# Reading a nanobody interface with a DUF6916 protein

The target is a DUF6916 domain-containing protein from Betaproteobacteria.

Target sequence: MTVSAELFLPHIGTAFSVRRQADEAADPPITLRLDEVAIARTARADHRAFSLFFVGDAAFMLQQGTYFLRHAALPEQPMFLVPIAGPRDGYRYQACFNLA

Starting nanobody, numbered sequentially rather than by an antibody scheme: QVQLVESGGGLVQAGGSLRLSCAASGSGGRLFISGWYRQAPGKQRELVAAILSDGRLVYADSVKGRFTISRGNAKNTVYLQMNSLSVEDTAVYYCAAIYEDDDPFSDTIRGKTYWGQGTQVTVSS

This is the structural model for those sequences.
Amino acid sequence: MTVSAELFLPHIGTAFSVRRQADEAADPPITLRLDEVAIARTARADHRAFSLFFVGDAAFMLQQGTYFLRHAALPEQPMFLVPIAGPRDGYRYQACFNLA
Amino acid sequence: QVQLVESGGGLVQAGGSLRLSCAASGSGGRLFISGWYRQAPGKQRELVAAILSDGRLVYADSVKGRFTISRGNAKNTVYLQMNSLSVEDTAVYYCAAIYEDDDPFSDTIRGKTYWGQGTQVTVSS
Repeated sequence: MTVSAELFLPHIGTAFSVRRQADEAADPPITLRLDEVAIARTARADHRAFSLFFVGDAAFMLQQGTYFLRHAALPEQPMFLVPIAGPRDGYRYQACFNLA
Repeated sequence: QVQLVESGGGLVQAGGSLRLSCAASGSGGRLFISGWYRQAPGKQRELVAAILSDGRLVYADSVKGRFTISRGNAKNTVYLQMNSLSVEDTAVYYCAAIYEDDDPFSDTIRGKTYWGQGTQVTVSS
């Protein structure tokens, strides 16, 4: 399956569960809602350079780092999440993709 | 600006069918995605079905074979035909449209998402 911005676009407004490691046993999940997809303007419109923006709980901030984001309709993806705003309506996080 | 208005929800017996409509008004530019989403009480919003800009259709596994998403000829209306409904389909159904917000002075193309107010679908056993 080719990973590009289009893989994530239909899932705007839906929740991903967050794990610190891919094989971690299920526990009460931390969830992030996918809020926005921003596609880098390039000469090639393959949409493999893009950012995902997530919103999480206002009560606590995930530290910057690599997490595994799981969604029932998508293959699990490792993502480096950077907190970029908050906490008014929840902390906001960015994950950048630049795929070959 | 774009406004989305859903219609067609209601009460239906298990095994029945409903057809939802989503009418868009206003102008949002080039359309990325039209879709239907739902949220049951106490649960997170989930994708039900979407039409991508290249015409590909995406369905949640839970609705495949029972639900069909389609677009009207003028592309201002998106439908969701729901057959073989069960109590697990009870939710508020929202339509959404994601348009390209393509500012040529920006180094990114962003999606601007509009949501409808929702229409209740209740399936009785």

All structures and binding outcomes here are computed, not measured.

## CDR3 and CDR2 around the target's Ile39

Is the binder change Thr108→Phe, in CDR3, predicted to strengthen its hold on the target?

Result: No, predicted binding gets far weaker. Thr108 rests against the target's Ile39, whereas the phenylalanine candidate cannot be placed reliably. The ring may be too bulky here. The starting sequence remains the working design.

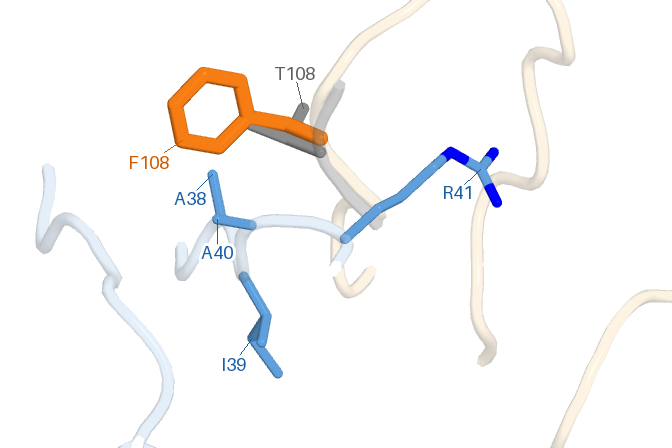
Thr108→Phe, with the old side chain gray, the new one orange, and target Ala38, Ile39, Ala40 and Arg41 blue. The close-ups each come from a single predicted structure, whose polar contacts are dashed; some don't hold up in repeat predictions, and the text doesn't count them.

Is modelled binding impaired by Leu52→Trp together with Arg56→His, both in CDR2?

Result: Not at all; it is enhanced, and both changes enter the working design. Leu52 and Arg56 only graze target Pro10 and Glu6, respectively. In a shifted pose, Trp52 lies against target Ile39, and both new rings meet target Arg48. Their flat faces may offer better packing, though neither change can be credited alone.

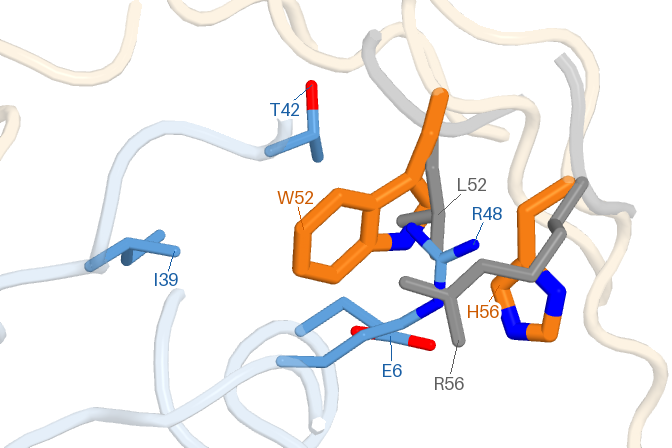
Leu52→Trp and Arg56→His near target Glu6, Ile39, Thr42 and Arg48, with the old binder laid onto the new pose.

If the binder carried Trp52→Phe, would its predicted binding get stronger?

Result: No, it would weaken instead, so Trp52 stays. The binder shifts, and the smaller ring meets target Glu6 and Pro10 in place of Ile39 and Arg48. Tryptophan's broader surface may help support this working design's pose.

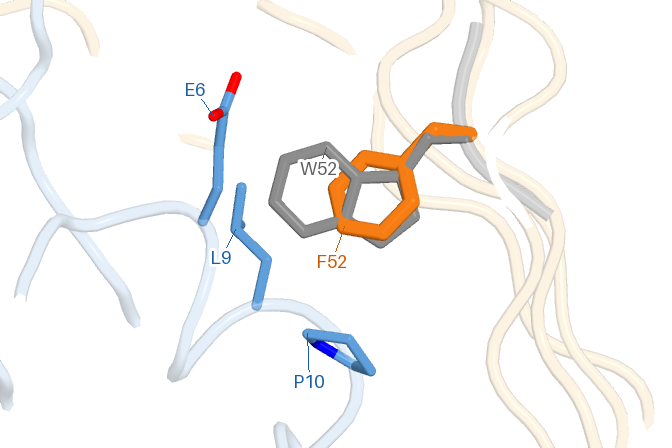
Trp52→Phe near target Glu6, Leu9 and Pro10, with the old binder laid onto the new pose.

## CDR3 beside the target's Leu9 and Val37

Your budget covers only candidates predicted to improve binding. Does Thr113→Val qualify?

Result: It does not; computed binding is flat. Valine replaces a hydroxyl with a methyl and turns a glancing touch on target Leu9 into packing. Binder Trp115 loses its own contact with Leu9, which may cancel the gain.

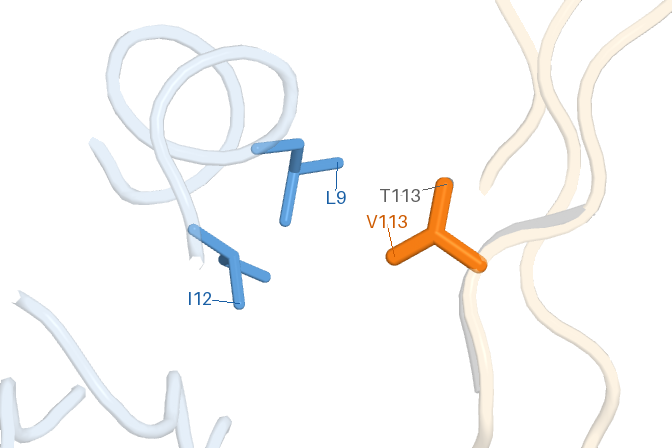
Thr113→Val beside target Leu9 and Ile12.

Is Gly111→Thr expected to enhance or reduce affinity?

Result: It is expected to enhance it, and Thr111 joins the working design. Glycine has no stable contact at this stage, while threonine hydrogen-bonds to the backbone of target Val37. The pose shifts, bringing binder Ile33 against target Leu9 and Pro10 and moving binder Tyr37's hydrogen bond from the backbone of target Glu6 to that of Pro10. The benefit may come from this wider reseating.

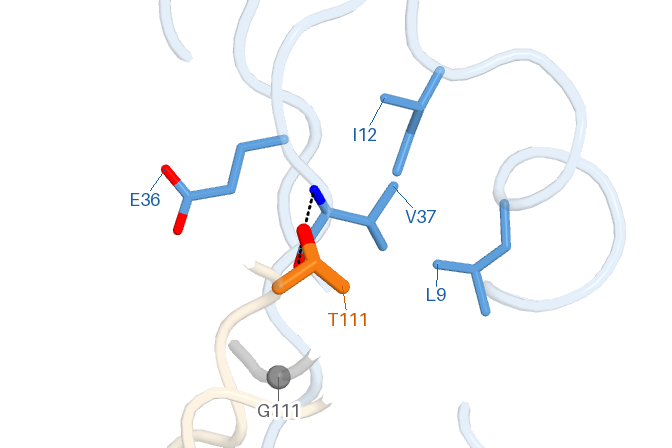
Gly111→Thr among target Leu9, Ile12, Glu36 and Val37.

You need predicted binding at least as good as the working design's. Does Thr111→Ser clear that bar?

Result: No, it falls far short. Serine still hydrogen-bonds to target Val37, but the binder moves, losing Ile33's packing and Tyr37's bond to target Pro10. A hydroxyl alone seems insufficient; threonine's methyl probably supplies nonpolar bulk that steadies the pose.

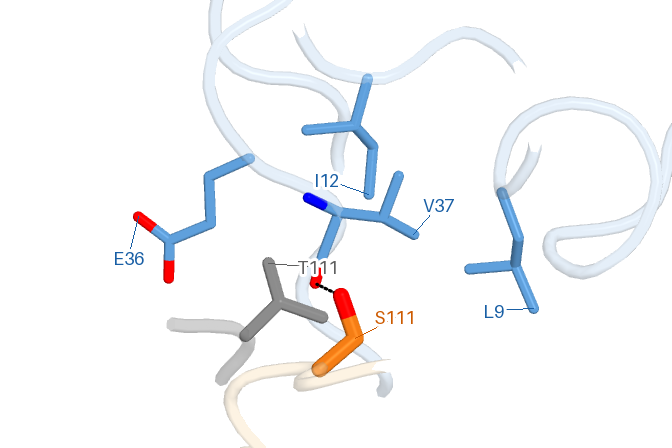
Thr111→Ser among target Leu9, Ile12, Glu36 and Val37.

## The CDR2 ring and the middle of CDR3

Do Trp52→Phe and Asp107→Glu together strengthen the binder's modelled grip?

Result: No, it stays roughly where it was. Trp52 now sits against target Glu6, Leu9 and Pro10, and phenylalanine keeps Glu6 and Pro10. Binder residue 107 bonds to target Arg41 backbone to backbone, which either acidic residue can do.

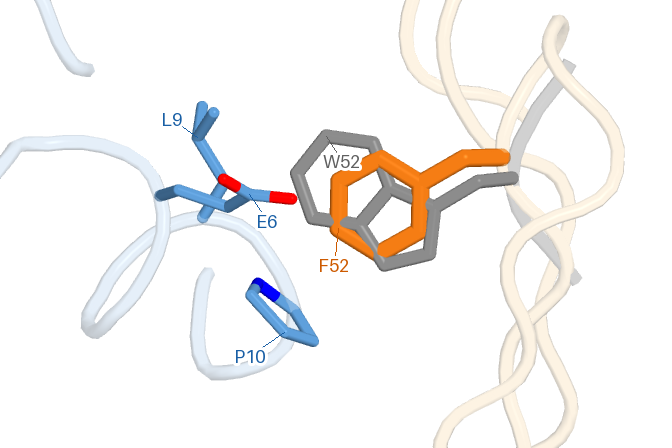
Trp52→Phe beside target Glu6, Leu9 and Pro10.

Is predicted binding impaired by Arg110→Ile?

Result: No, it is preserved, though a tie leaves the working design unchanged. A salt bridge to target Glu36 gives way to packing against the same residue, and binder Thr111 gains contact with target Ile12. The charge pair appears replaceable.

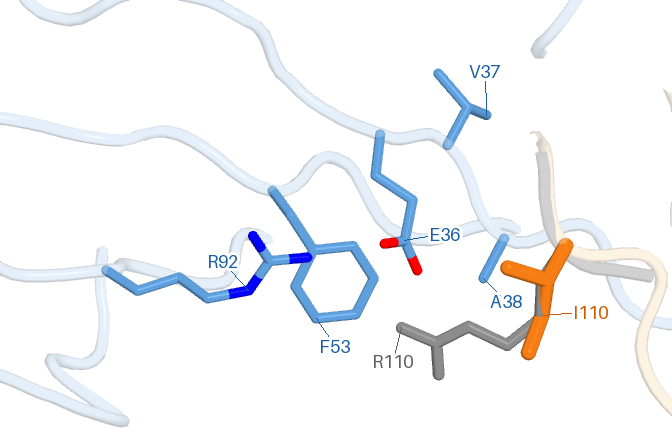
Arg110→Ile near target Glu36, Val37, Ala38, Phe53 and Arg92.

If the present working design carried Trp52→Phe alone, would computed binding get stronger?

Result: No, it would stay about the same. The ring loses target Leu9 but keeps Glu6 and Pro10, while binder Asp102 and Ile109 pick up target Arg44. The same change is costly alongside Gly111, so Thr111 seems to make ring size less important.

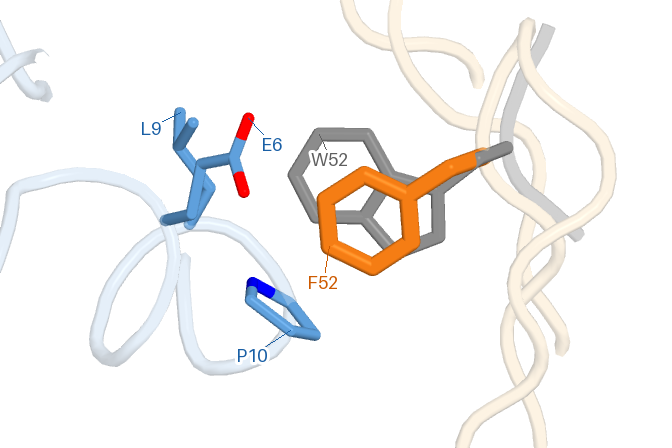
Trp52→Phe with target Glu6, Leu9 and Pro10.

With funds only for predicted improvements, does Asp107→Pro make the cut?

Result: It does not; modelled binding is level. The main-chain hydrogen bond with target Arg41 survives. Proline has no amide hydrogen to donate, so the bond presumably uses its carbonyl, which fits the tolerance for glutamate too.

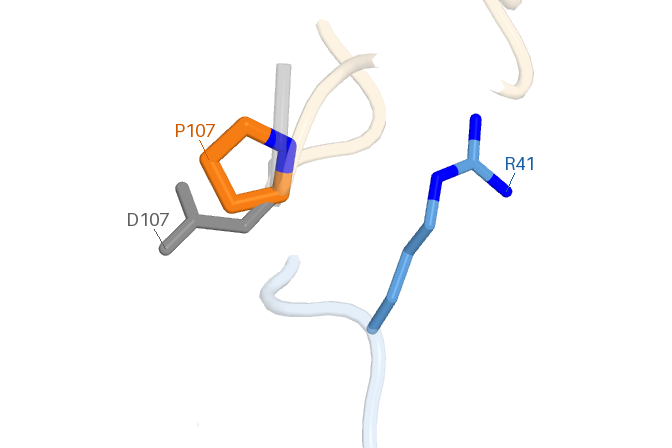
Asp107→Pro beside target Arg41.

## CDR1 and CDR3 along the target's helix and strand

Should Ile33→Leu, in CDR1, be expected to raise or lower affinity?

Result: It is expected to raise it, and Leu33 is carried forward. Both isomers contact target Leu9 and Pro10, but binder Thr108, Arg110 and Thr111 now add packing against target Ile39, Ala38 and Ile12, respectively. Branching farther from the backbone may let CDR3 settle more closely.

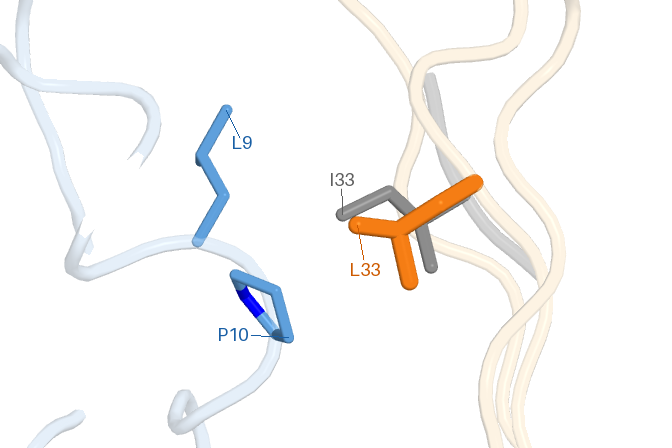
Ile33→Leu beside target Leu9 and Pro10.

A candidate must at least equal the working design in predicted binding. Does Ile109→Val pass?

Result: Yes, it matches it, though Ile109 stays. Valine keeps both the backbone pairing with target Ile39 and the packing against Arg41, suggesting that isoleucine's extra carbon adds little.

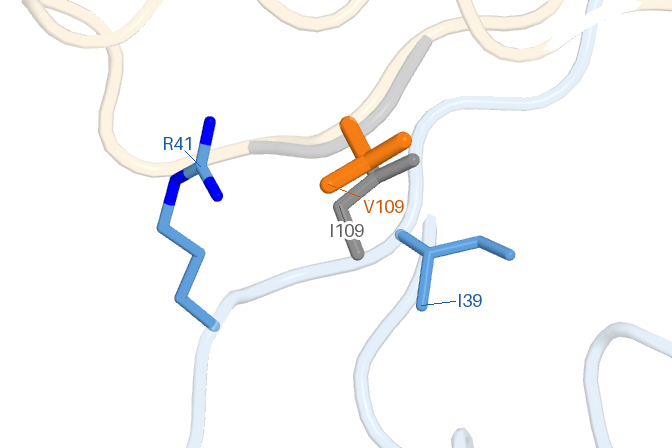
Ile109→Val beside target Ile39 and Arg41.

Are Pro104→Tyr and Arg110→Phe together predicted to tighten binding?

Result: No, it stays roughly level. Either residue at 104 only brushes target Arg41. Phe110 gives up the salt bridge but still covers target Glu36 and Ala38, again suggesting that packing can suffice here.

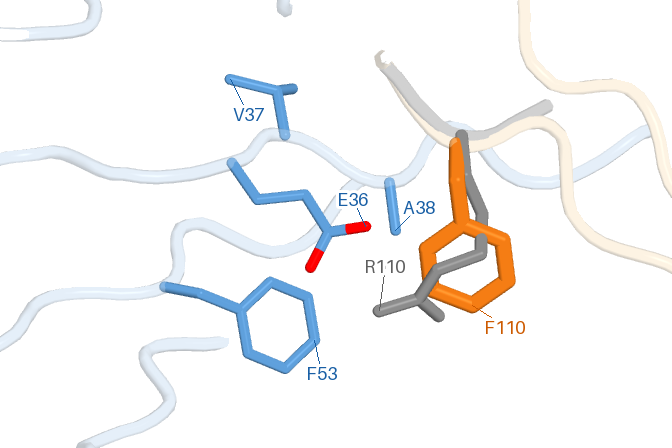
Arg110→Phe near target Glu36, Val37, Ala38 and Phe53.

Does computed binding suffer with Asp103→Leu plus Thr111→Leu?

Result: No, it is preserved, and neither change is adopted. Residue 103 loses its hydrogen bond to target Arg41, which gains a salt bridge with binder Glu100. Leu111 trades hydrogen bonds to target Val37 and contact with Ile12 for packing across Leu9, Val37 and Ile39. Nonpolar contact may offset the lost bonds, but the two changes cannot be separated.

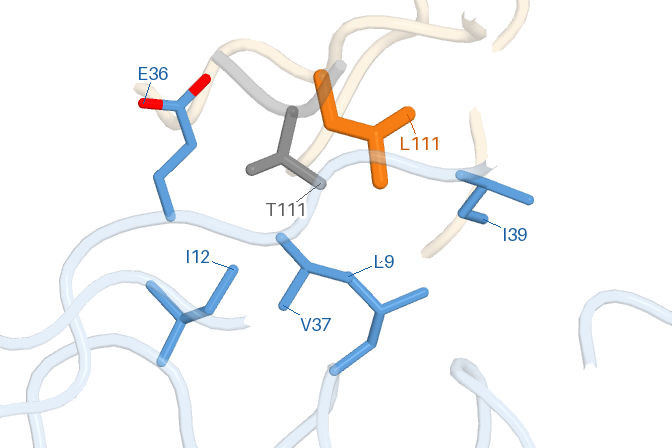
Thr111→Leu among target Leu9, Ile12, Glu36, Val37 and Ile39.

Would a binder carrying Pro104→Ile be predicted to bind more strongly?

Result: No, it would bind about as well. Both side chains merely skim target Arg41, so this position probably contributes little. Binder Thr108 loses contact with target Ile39 without evident cost.

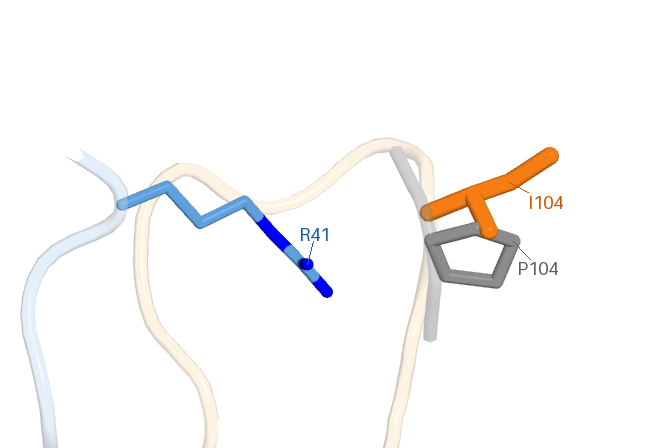
Pro104→Ile beside target Arg41.

Only predicted gains fit your budget. Does Thr111→His qualify?

Result: It does not; predicted binding drops sharply. Histidine keeps a hydrogen bond to target Val37 but loses the backbone pairing, and leans on Leu9 and Ile39 instead of Ile12 and Val37. Binder Leu33, Thr108 and Arg110 all lose packing. A rigid, polar ring probably fits this nonpolar patch poorly.

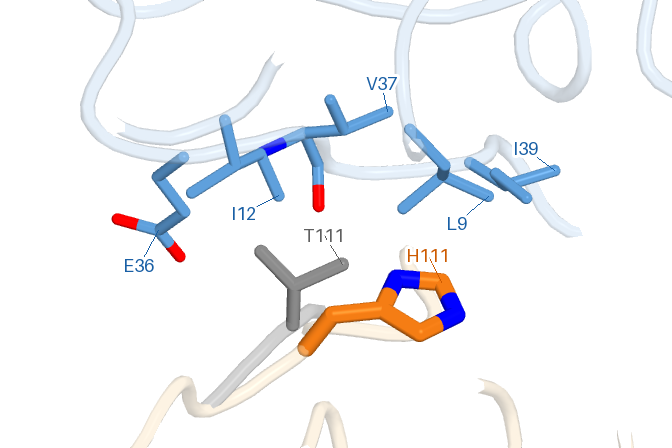
Thr111→His among target Leu9, Ile12, Glu36, Val37 and Ile39.

Is Thr111→Phe expected to be affinity-enhancing or affinity-reducing?

Result: It is expected to be reducing, so Thr111 stays. Phenylalanine retains the backbone pairing with target Val37, lacks the hydroxyl's bond, and also moves onto Leu9 and Ile39. Both rings lose the packing against Val37 that leucine keeps, hinting that shape matters as well as hydrophobicity.

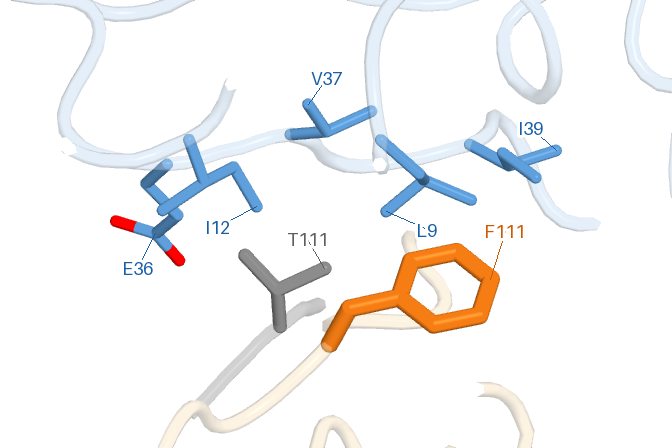
Thr111→Phe among target Leu9, Ile12, Glu36, Val37 and Ile39.

## Binder positions 52 and 108

You cannot accept a loss in predicted binding. Does Trp52→Phe with Thr108→Val meet that standard?

Result: Yes, it matches the working design without replacing it. Phe52 keeps the contacts with target Glu6, Leu9 and Pro10. Valine, close to threonine in shape, holds target Ile39 and adds Ala38, which binder Arg110 releases.

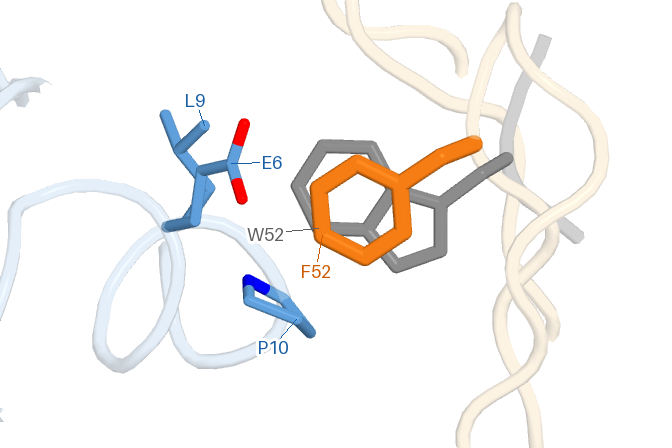
Trp52→Phe near target Glu6, Leu9 and Pro10.

Do Trp52→Tyr and Thr108→Glu strengthen the binder's predicted hold?

Result: No, it gets weaker, and neither is kept. Tyr52 hydrogen-bonds to target Glu6 and leaves Leu9 and Pro10 for Ile39 and Arg48, while Glu108 lies against Ala38 and Ile39. As the pose shifts, binder Phe32 and Leu33 lose their packing on the Leu9 patch. Either the new hydroxyl or a charge beside nonpolar residues could be responsible.

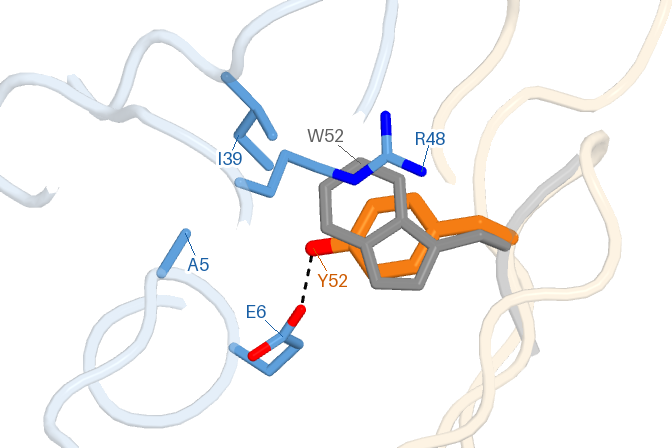
Trp52→Tyr near target Ala5, Glu6, Ile39 and Arg48, with the old binder laid onto the new pose.

## The whole interface

The best design carries Ile33→Leu, Leu52→Trp, Arg56→His and Gly111→Thr. It is predicted to bind far better than the start, with a confidently modelled interface.

Final sequence: QVQLVESGGGLVQAGGSLRLSCAASGSGGRLFLSGWYRQAPGKQRELVAAIWSDGHLVYADSVKGRFTISRGNAKNTVYLQMNSLSVEDTAVYYCAAIYEDDDPFSDTIRTKTYWGQGTQVTVSS

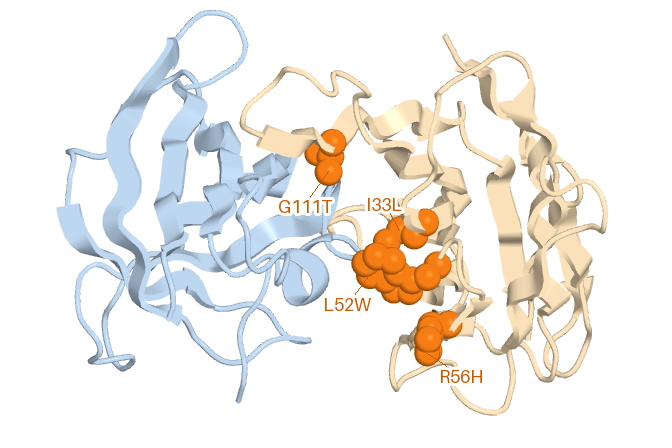
The final complex, with the target pale blue, the binder pale orange, and side chains that differ from the start as orange spheres.

The predictions favor a CDR3 whose backbone at 107, 109 and 111 pairs with target Arg41, Ile39 and Val37. They also favor nonpolar cover for the target's Leu9 and Pro10 patch, supplied by binder Phe32, Leu33, Tyr37, Leu47 and Trp52. Leucine is preferred to isoleucine at 33, and phenylalanine can serve at 52 once Thr111 is present.

Binder position 111 does best with a branched, nonaromatic side chain: threonine, or leucine in the one combination tried. Compact threonine or valine suits 108, while 104, 107 and 110 accept varied side chains. The predictions argue against glycine, serine, histidine or phenylalanine at 111, phenylalanine at 108, and Tyr52 combined with Glu108.